The target is a polyketide cyclase from Mycobacteriaceae.

Target sequence: MVELYNLELWNNQRYDLVDEIIADTMVRHEVGESHTLSRADARKRVEDMWEQFESLTFVLNSVIADEDGQHVAIVYDSTISAKDGSEFKIASIEVFKVVDGRITDVWNCGYGQGVWS

Starting nanobody, numbered sequentially along the chain: QVQLQESGGGLVQAGGSLRLSCTTSGFTFGYYALSWFRQAPGEEREFVGAIIAAGDYTDYADSVEGRFTISRDNAKNTFYLQMNSLKTEDTAVYYCARSDKYLFIGKREEDLSVWGQGTQVTVSS

Modelled complex:
């Protein structure tokens, strides 16, 4: 599910997968606030990024799951190409909670500039 | 609670420079794009420029490109609008603003959900 979220929904705009990989609601946990997203909100978030930018390419450097598969940590970076021809890179670590094969929660602590070394 | 506070406005001579600050609190600075808007008397708020805090990516309105520069200081939770080669047409109340969407530059007033109180910039001829 987490690989499908990052590699297919985000990279390949596979919006048809939203019902399969995201729970009825998904909570994004940030330091200091949280946001509850419906499936429609989660899809719109990806659509908005692709509307704003020429391309997005996420790379999963590492994927770590607990024994029960309910928590999945990823180490990733993304290359973002703007429509004016410029490019920038972000990197982060996220932890996903998966219940009944669908993502219910994501923890993120912000984005670094660049890629993982 | 998410808060934005502008400062640094004032009176400046045409051709001069001014730097505005937007101090942020209540959210993780690196998740969002931060935008500057301005409003001249009798006009609607118009987009000036934005920065995606996670990257080096900035975007500017055509009317200010080459004259204005947006930057940030993560340690101070502050981002800046450096305004150079100021013109009388730049006279306005300047606002900083944020969307609720990650990494999203909102260029229309309705795209933004959190606004500062504004700071007046007056450019004299």
């Amino acid at each position: 599910m987490v690989e499908l979220y990052n590699l297919e929904l985000w990279n390949n705009q596979r919006y048809d997968l939203v019902d399969e990989i995201i729970a009825d609601t998904m909570v994004r946990h940030e330091v200091g606030e949280s946001h509850t997203l419906s499936r429609a909100d989660a899809r719109k978030r990806v659509e908005d990024m692709w509307e704003q930018f020429e391309s997005l390419t996420f790379v999963l450097n590492s994927v770590i799951a607990d024994e029960d598969g309910q928590h999945v940590a990823i180490v990733y970076d993304s290359t973002i190409s703007a429509k004016d021809g410029s490019e920038f890179k972000i990197a982060s670590i996220e932890v996903f909670k998966v219940v009944d094969g669908r993502i219910t929660d994501v923890w993120n602590c912000g984005y670094g500039q660049g890629v993982w070394s | 609670q998410v808060q934005l506070q502008e400062s640094g406005g004032g009176l400046v001579q045409a051709g001069g420079s001014l730097r505005l600050s937007c101090t942020t609190s209540g959210f993780t600075f690196g998740y969002y794009a931060l935008s500057w808007f301005r409003q001249a008397p009798g006009e609607e708020r118009e987009f000036v420029g934005a920065i995606i805090a996670a990257g080096d990516y900035t975007d500017y309105a055509d009317s200010v490109e080459g004259r204005f520069t947006i930057s940030r200081d993560n340690a101070k939770n502050t981002f800046y609008l450096q305004m150079n080669s100021l013109k009388t047409e730049d006279t306005a109340v300047y606002y900083c603003a944020r969307s609720d969407k990650y990494l999203f530059i909102g260029k229309r007033e309705e795209d933004l959900s959190v606004w500062g109180q504004g700071t007046q910039v007056t450019v004299s001829s």

Nothing here has been measured; all structures and outcomes are computed predictions.

The first candidate pairs two CDR2 swaps, D56Y and Y57V, and its predicted binding is impaired. In the parent sequence, the best design so far, D56 only grazes target Q113, while Y57 rests against target F53, A82 and F88. The candidate cannot be placed reliably on the target. Valine may be too short for that hydrophobic patch, though the new tyrosine could also contribute.

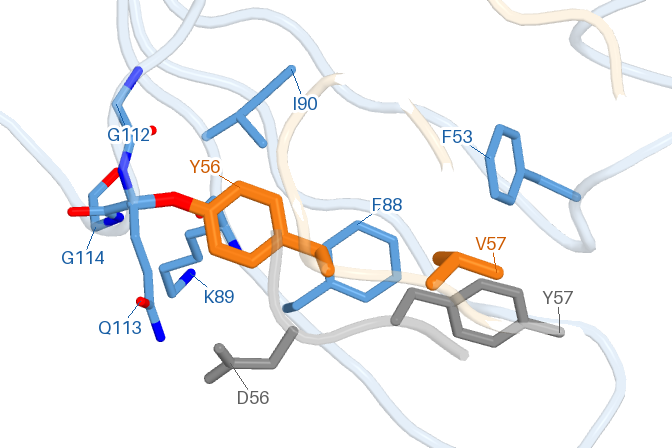
D56Y and Y57V, with old side chains in gray, new ones in orange, and target residues including F53, F88 and Q113 in blue. These views use one predicted model apiece and draw its polar contacts as dashes; the text counts only contacts that most of the models share.

Carrying F104L in CDR3, the binder is expected to attach about as firmly as before. Phenylalanine lies against target D48, and leucine also reaches M49 and Q52. Elsewhere, binder D100 meets target H35, but binder T28 loses its hydrogen bond to the backbone of target V31. Gains and losses may cancel, and the parent sequence stays.

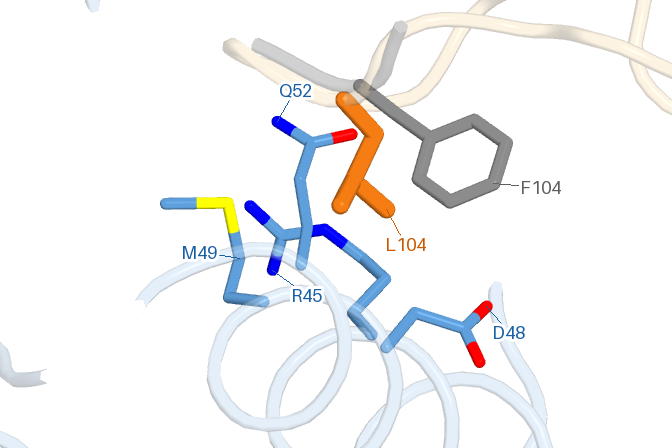
F104L beside target R45, D48, M49 and Q52.

Once A54E and Y57V enter CDR2, the modelled interaction weakens. In the parent sequence, A54 touches target Y111 and Y57 covers the patch around target F88; the candidate has no dependable pose. A charge in a snug site and the loss of an aromatic ring are both plausible costs. Y57V has now appeared in two weaker pairs, which casts suspicion on it without isolating it.

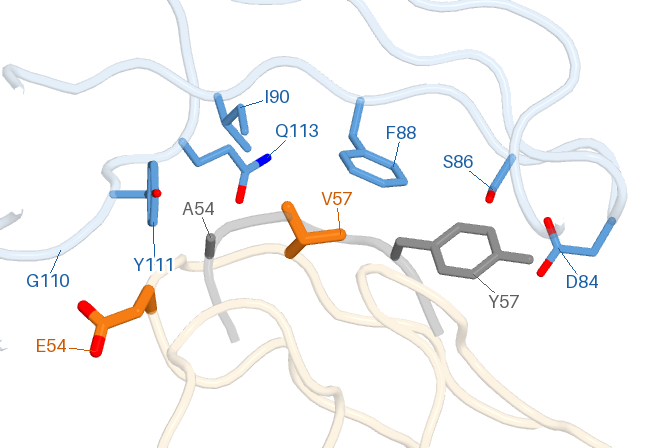
A54E and Y57V near target F88, I90 and Y111.

The L103G variant's predicted affinity stays roughly level with that of the parent sequence. This CDR3 leucine sits against target M49 and Y111, and its backbone hydrogen-bonds to target Q52. Glycine gives up the packing but keeps the bond, suggesting that the backbone matters more than the side chain in this setting. The swap is not kept.

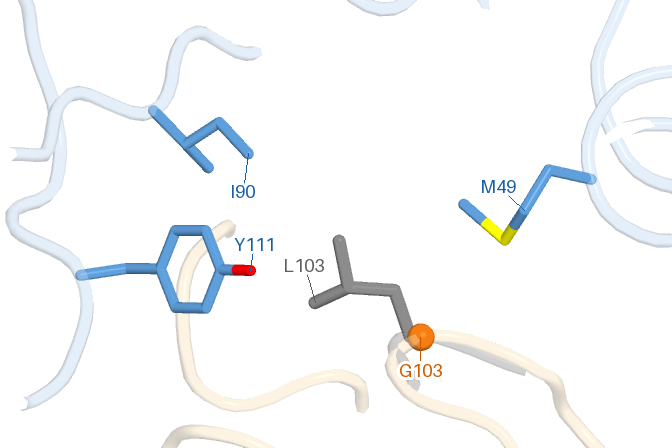
L103G with target M49, I90 and Y111.

The candidate with D56S in CDR2 and I105E in CDR3 is predicted to show weaker binding. Binder D56 makes little contact to begin with, whereas I105 both leans on target Q52 and bonds to it through the backbone. Glutamate would bring negative charge near target D48 and might be repelled, but with two swaps and no trustworthy pose, that remains a guess.

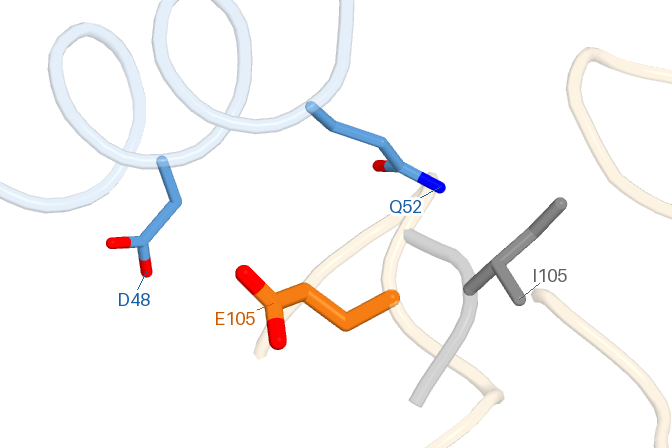
I105E next to target D48 and Q52.

Computed binding after G55R in CDR2 and R98K in CDR3 is weaker. In the parent sequence, G55 brushes target F88 and Q113, and R98 forms a salt bridge with target E33. The candidate's placement is uncertain. Arginine may crowd the space beside position 55, or lysine, though still positive, may lack the reach and geometry that the bridge needs.

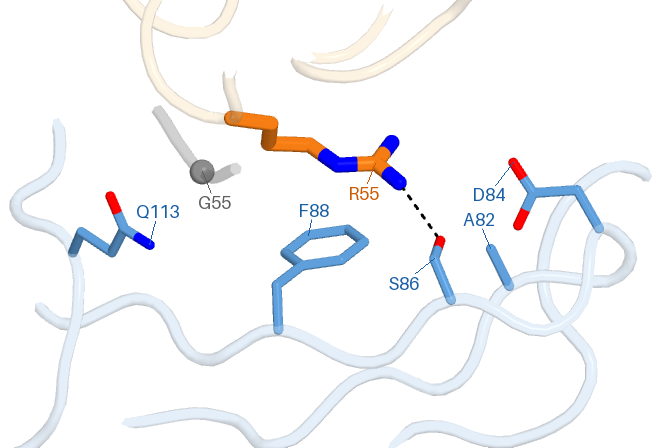
G55R among target D84, S86, F88 and Q113.

Under Y31F in CDR1 and L103V in CDR3, predicted binding is impaired. Binder Y31 normally lies along target E30 and N108 through Y111, hydrogen-bonding to the backbone of N108, C109 and G110. No reliable pose emerges after the swaps. The missing hydroxyl is a reasonable suspect, since position 103 tolerates glycine, but a branched valine could fit poorly where leucine meets target M49 and Y111.

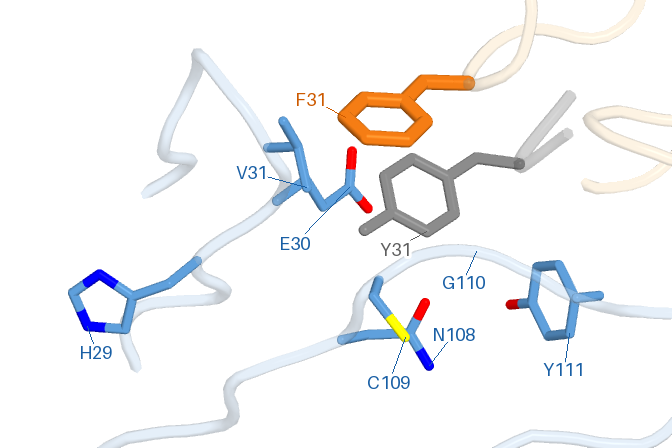
Y31F against target E30 and N108 through Y111.

With G30K and Y31L in CDR1, the binder is expected to attach less firmly. Binder G30 hardly reaches target Y111, so there is little contact to lose, although lysine may restrict the loop's shape. Leucine has neither the ring nor the hydroxyl that Y31 presents to the target. The pose is again unresolved, so the two effects cannot be separated, and the starting design remains the parent sequence.

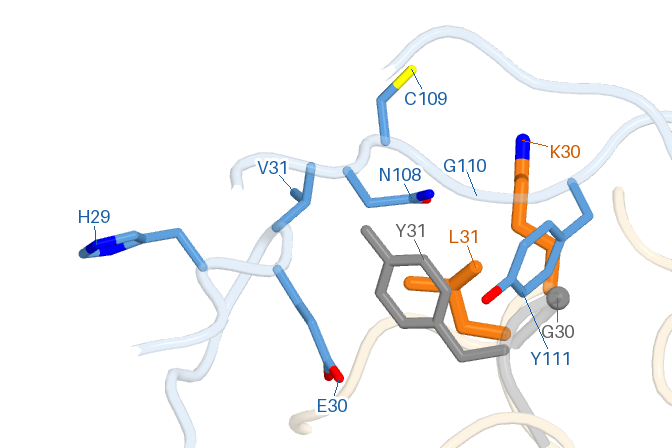
G30K and Y31L laid onto the earlier design's pose, near target E30, N108 and Y111.

Once T28R and G30M are introduced into CDR1, the modelled interaction persists at about the same strength. Arginine packs against target V31 in place of threonine's hydrogen bond, and methionine, like glycine, only skims target Y111. Binder G55 gains a backbone bond to target Q113, while binder Y32 loses its bond to target H35. Positions 28 and 30 seem to accept larger side chains without benefit, and neither swap is retained.

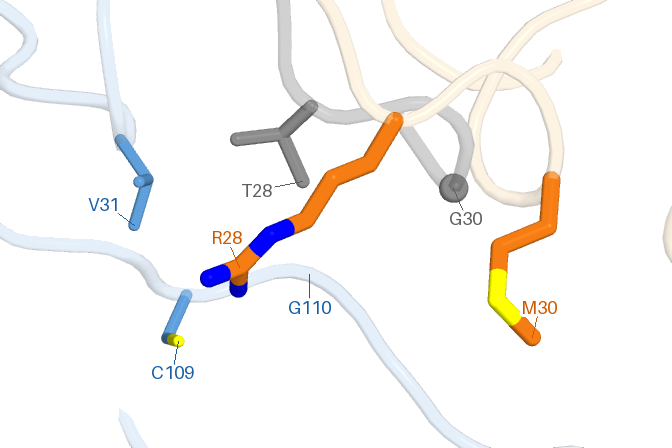
T28R and G30M beside target V31, C109 and G110.

With K101D and Y102G in CDR3, predicted affinity rises above that of the parent sequence. Before, binder K101 forms a salt bridge with target D48, and Y102 lies against target R28, E30, R45 and Y111, hydrogen-bonding to E30. Afterward the pose shifts: D101 pairs with target R45, and the G102 backbone bonds to target Y111. Binder A53 and D56 also settle against target Y111 and Q113, respectively, while CDR1 loses some contacts. Removing the bulky ring may let the binder reseat around the new charge pair, so even a residue with many contacts can be worth replacing. Both swaps enter the parent sequence.

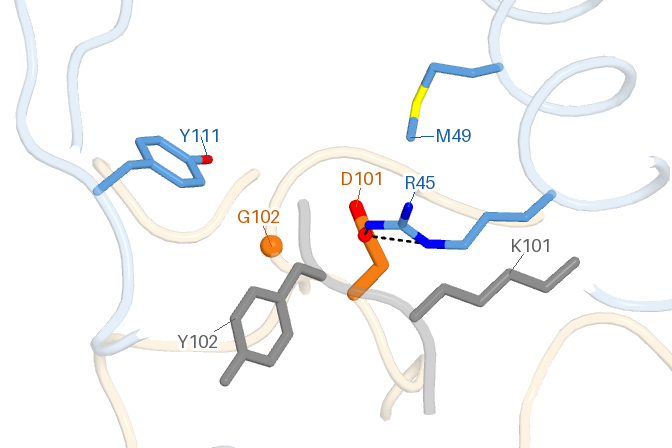
K101D and Y102G, with the old binder laid onto the new pose, near target R45, M49 and Y111.

Made on this parent sequence, the F104L variant is predicted to show stronger binding. Both side chains contact target D48 and M49, and the only addition is binder Y57 touching target Q52, so the contacts explain little. Leucine may simply fit the shifted pose better. The swap is kept, and shows how a neutral change can become useful once its neighbors change.

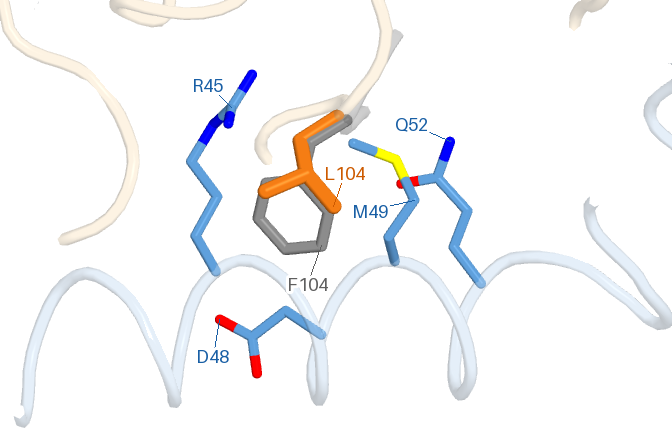
F104L with target R45, D48, M49 and Q52.

Computed binding after L104S is weaker. Serine still touches target M49 but no longer D48; binder Y32 also loses its hydrogen bond to target E30, and binder A54 parts from target Y111. A small polar side chain probably fills this site too poorly to steady the other loops. Leucine stays.

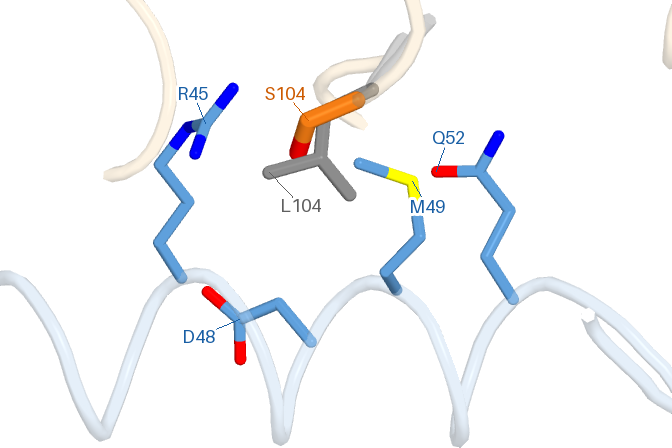
L104S near target R45, D48, M49 and Q52.

Predicted binding under A53F in CDR2 is improved. The alanine touches target Y111, yet the phenylalanine makes no lasting contact with the target. Instead, binder Y31 gains packing on target E30 and hydrogen bonds to the backbone of N108 and G110, while binder I52 and D56 leave target F88. The benefit appears indirect, perhaps through the way the loops sit together. A53F is carried forward.

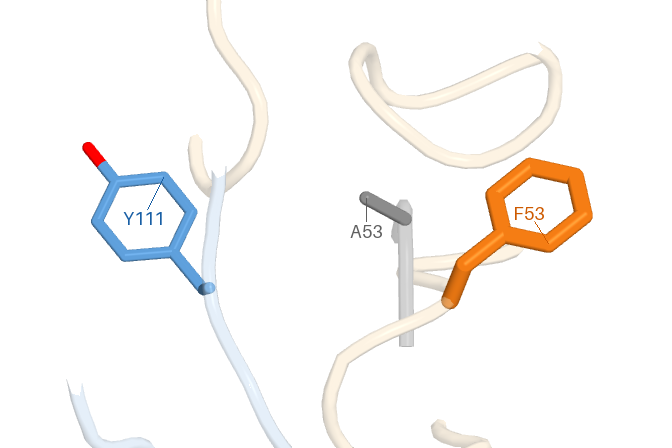
A53F beside target Y111.

Carrying A54V in CDR2 and G102A in CDR3, the binder is expected to attach more firmly. Where A54 touches only target Y111, valine also reaches I90 and G112. Alanine at 102 turns a glancing contact with target Y111 into packing, and binder Y31 joins in on that residue while giving up some other contacts. Small nonpolar additions seem to fill the space around it, although neither swap can take sole credit. Both are adopted.

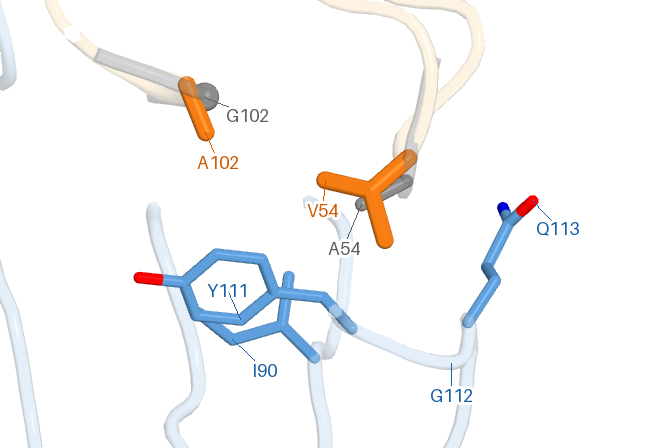
A54V and G102A around target I90, Y111 and G112.

Once D101G is introduced, the modelled interaction weakens. The salt bridge to target R45 disappears, and glycine offers no steady contact in its place. New packing between binder L103 and target I90 apparently fails to compensate. This single swap supports the value of the charge pair, though glycine may also loosen CDR3. Aspartate stays.

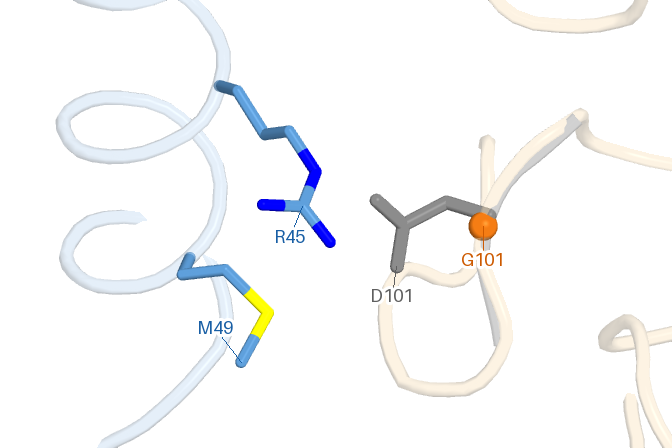
D101G near target R45 and M49.

The G55Q variant's predicted affinity sinks below that of the parent sequence. Glutamine packs against target F88, which glycine only brushes, and binder I52 and V54 gain contact there too. However, I52 leaves target F53, and binder Y31 and V54 both leave target Y111. A side chain here seems to draw CDR2 away from more useful contacts, so glycine is retained.

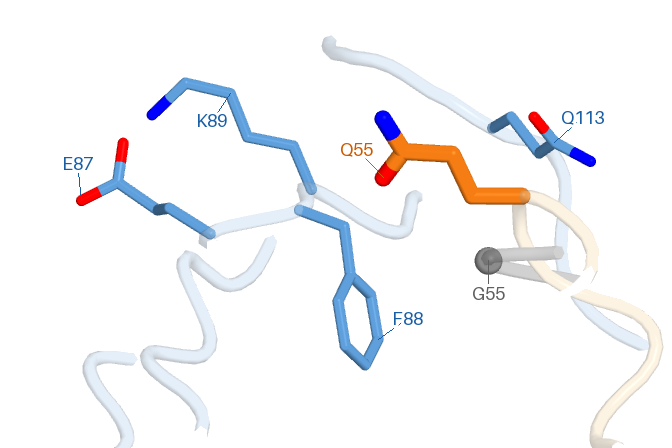
G55Q with target E87, F88, K89 and Q113.

The best design overall carries A53F, A54V, K101D, Y102A and F104L. It has a confidently modelled interface and is predicted to bind far better than the start.

Its sequence is: QVQLQESGGGLVQAGGSLRLSCTTSGFTFGYYALSWFRQAPGEEREFVGAIIFVGDYTDYADSVEGRFTISRDNAKNTFYLQMNSLKTEDTAVYYCARSDDALLIGKREEDLSVWGQGTQVTVSS

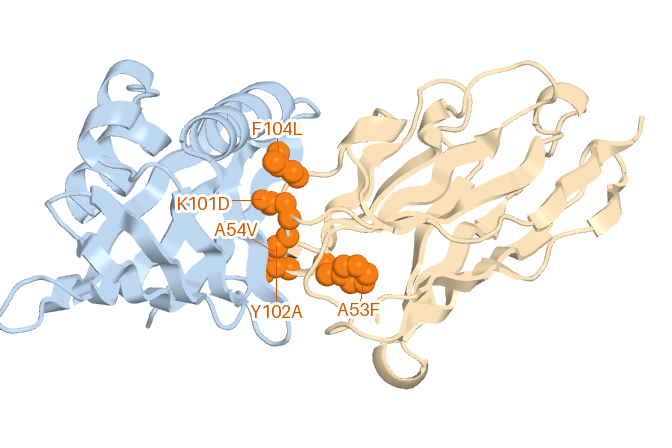
The whole final complex, with the target in pale blue, the binder in pale orange, and side chains that differ from the start as orange spheres.

Against this target, the predictions favor a binder that surrounds target Y111 with a tyrosine at position 31 and compact nonpolar side chains at 54 and 102. Binder Y31 also hydrogen-bonds to target N108, and binder Y32 to target E30, E33 and H35. The hydrophobic patch of target F53, A82 and F88 suits an aromatic residue at binder position 57, supported by I52, while phenylalanine at binder position 53 seems to help indirectly.

In CDR3, the predictions favor complementary charges, with R98 facing target E33 and D101 facing target R45. They also favor leucine at 104 against target R45, D48 and M49, and a loop shape that lets the backbone at 103 and 105 bond to target Q52. The single swaps to avoid are serine at 104, glycine at 101 and glutamine at 55, where glycine remains the safest choice. Replacing binder Y31, Y57 or R98, or placing glutamate at 54 or 105, also looks unfavorable, though that evidence comes only from paired swaps.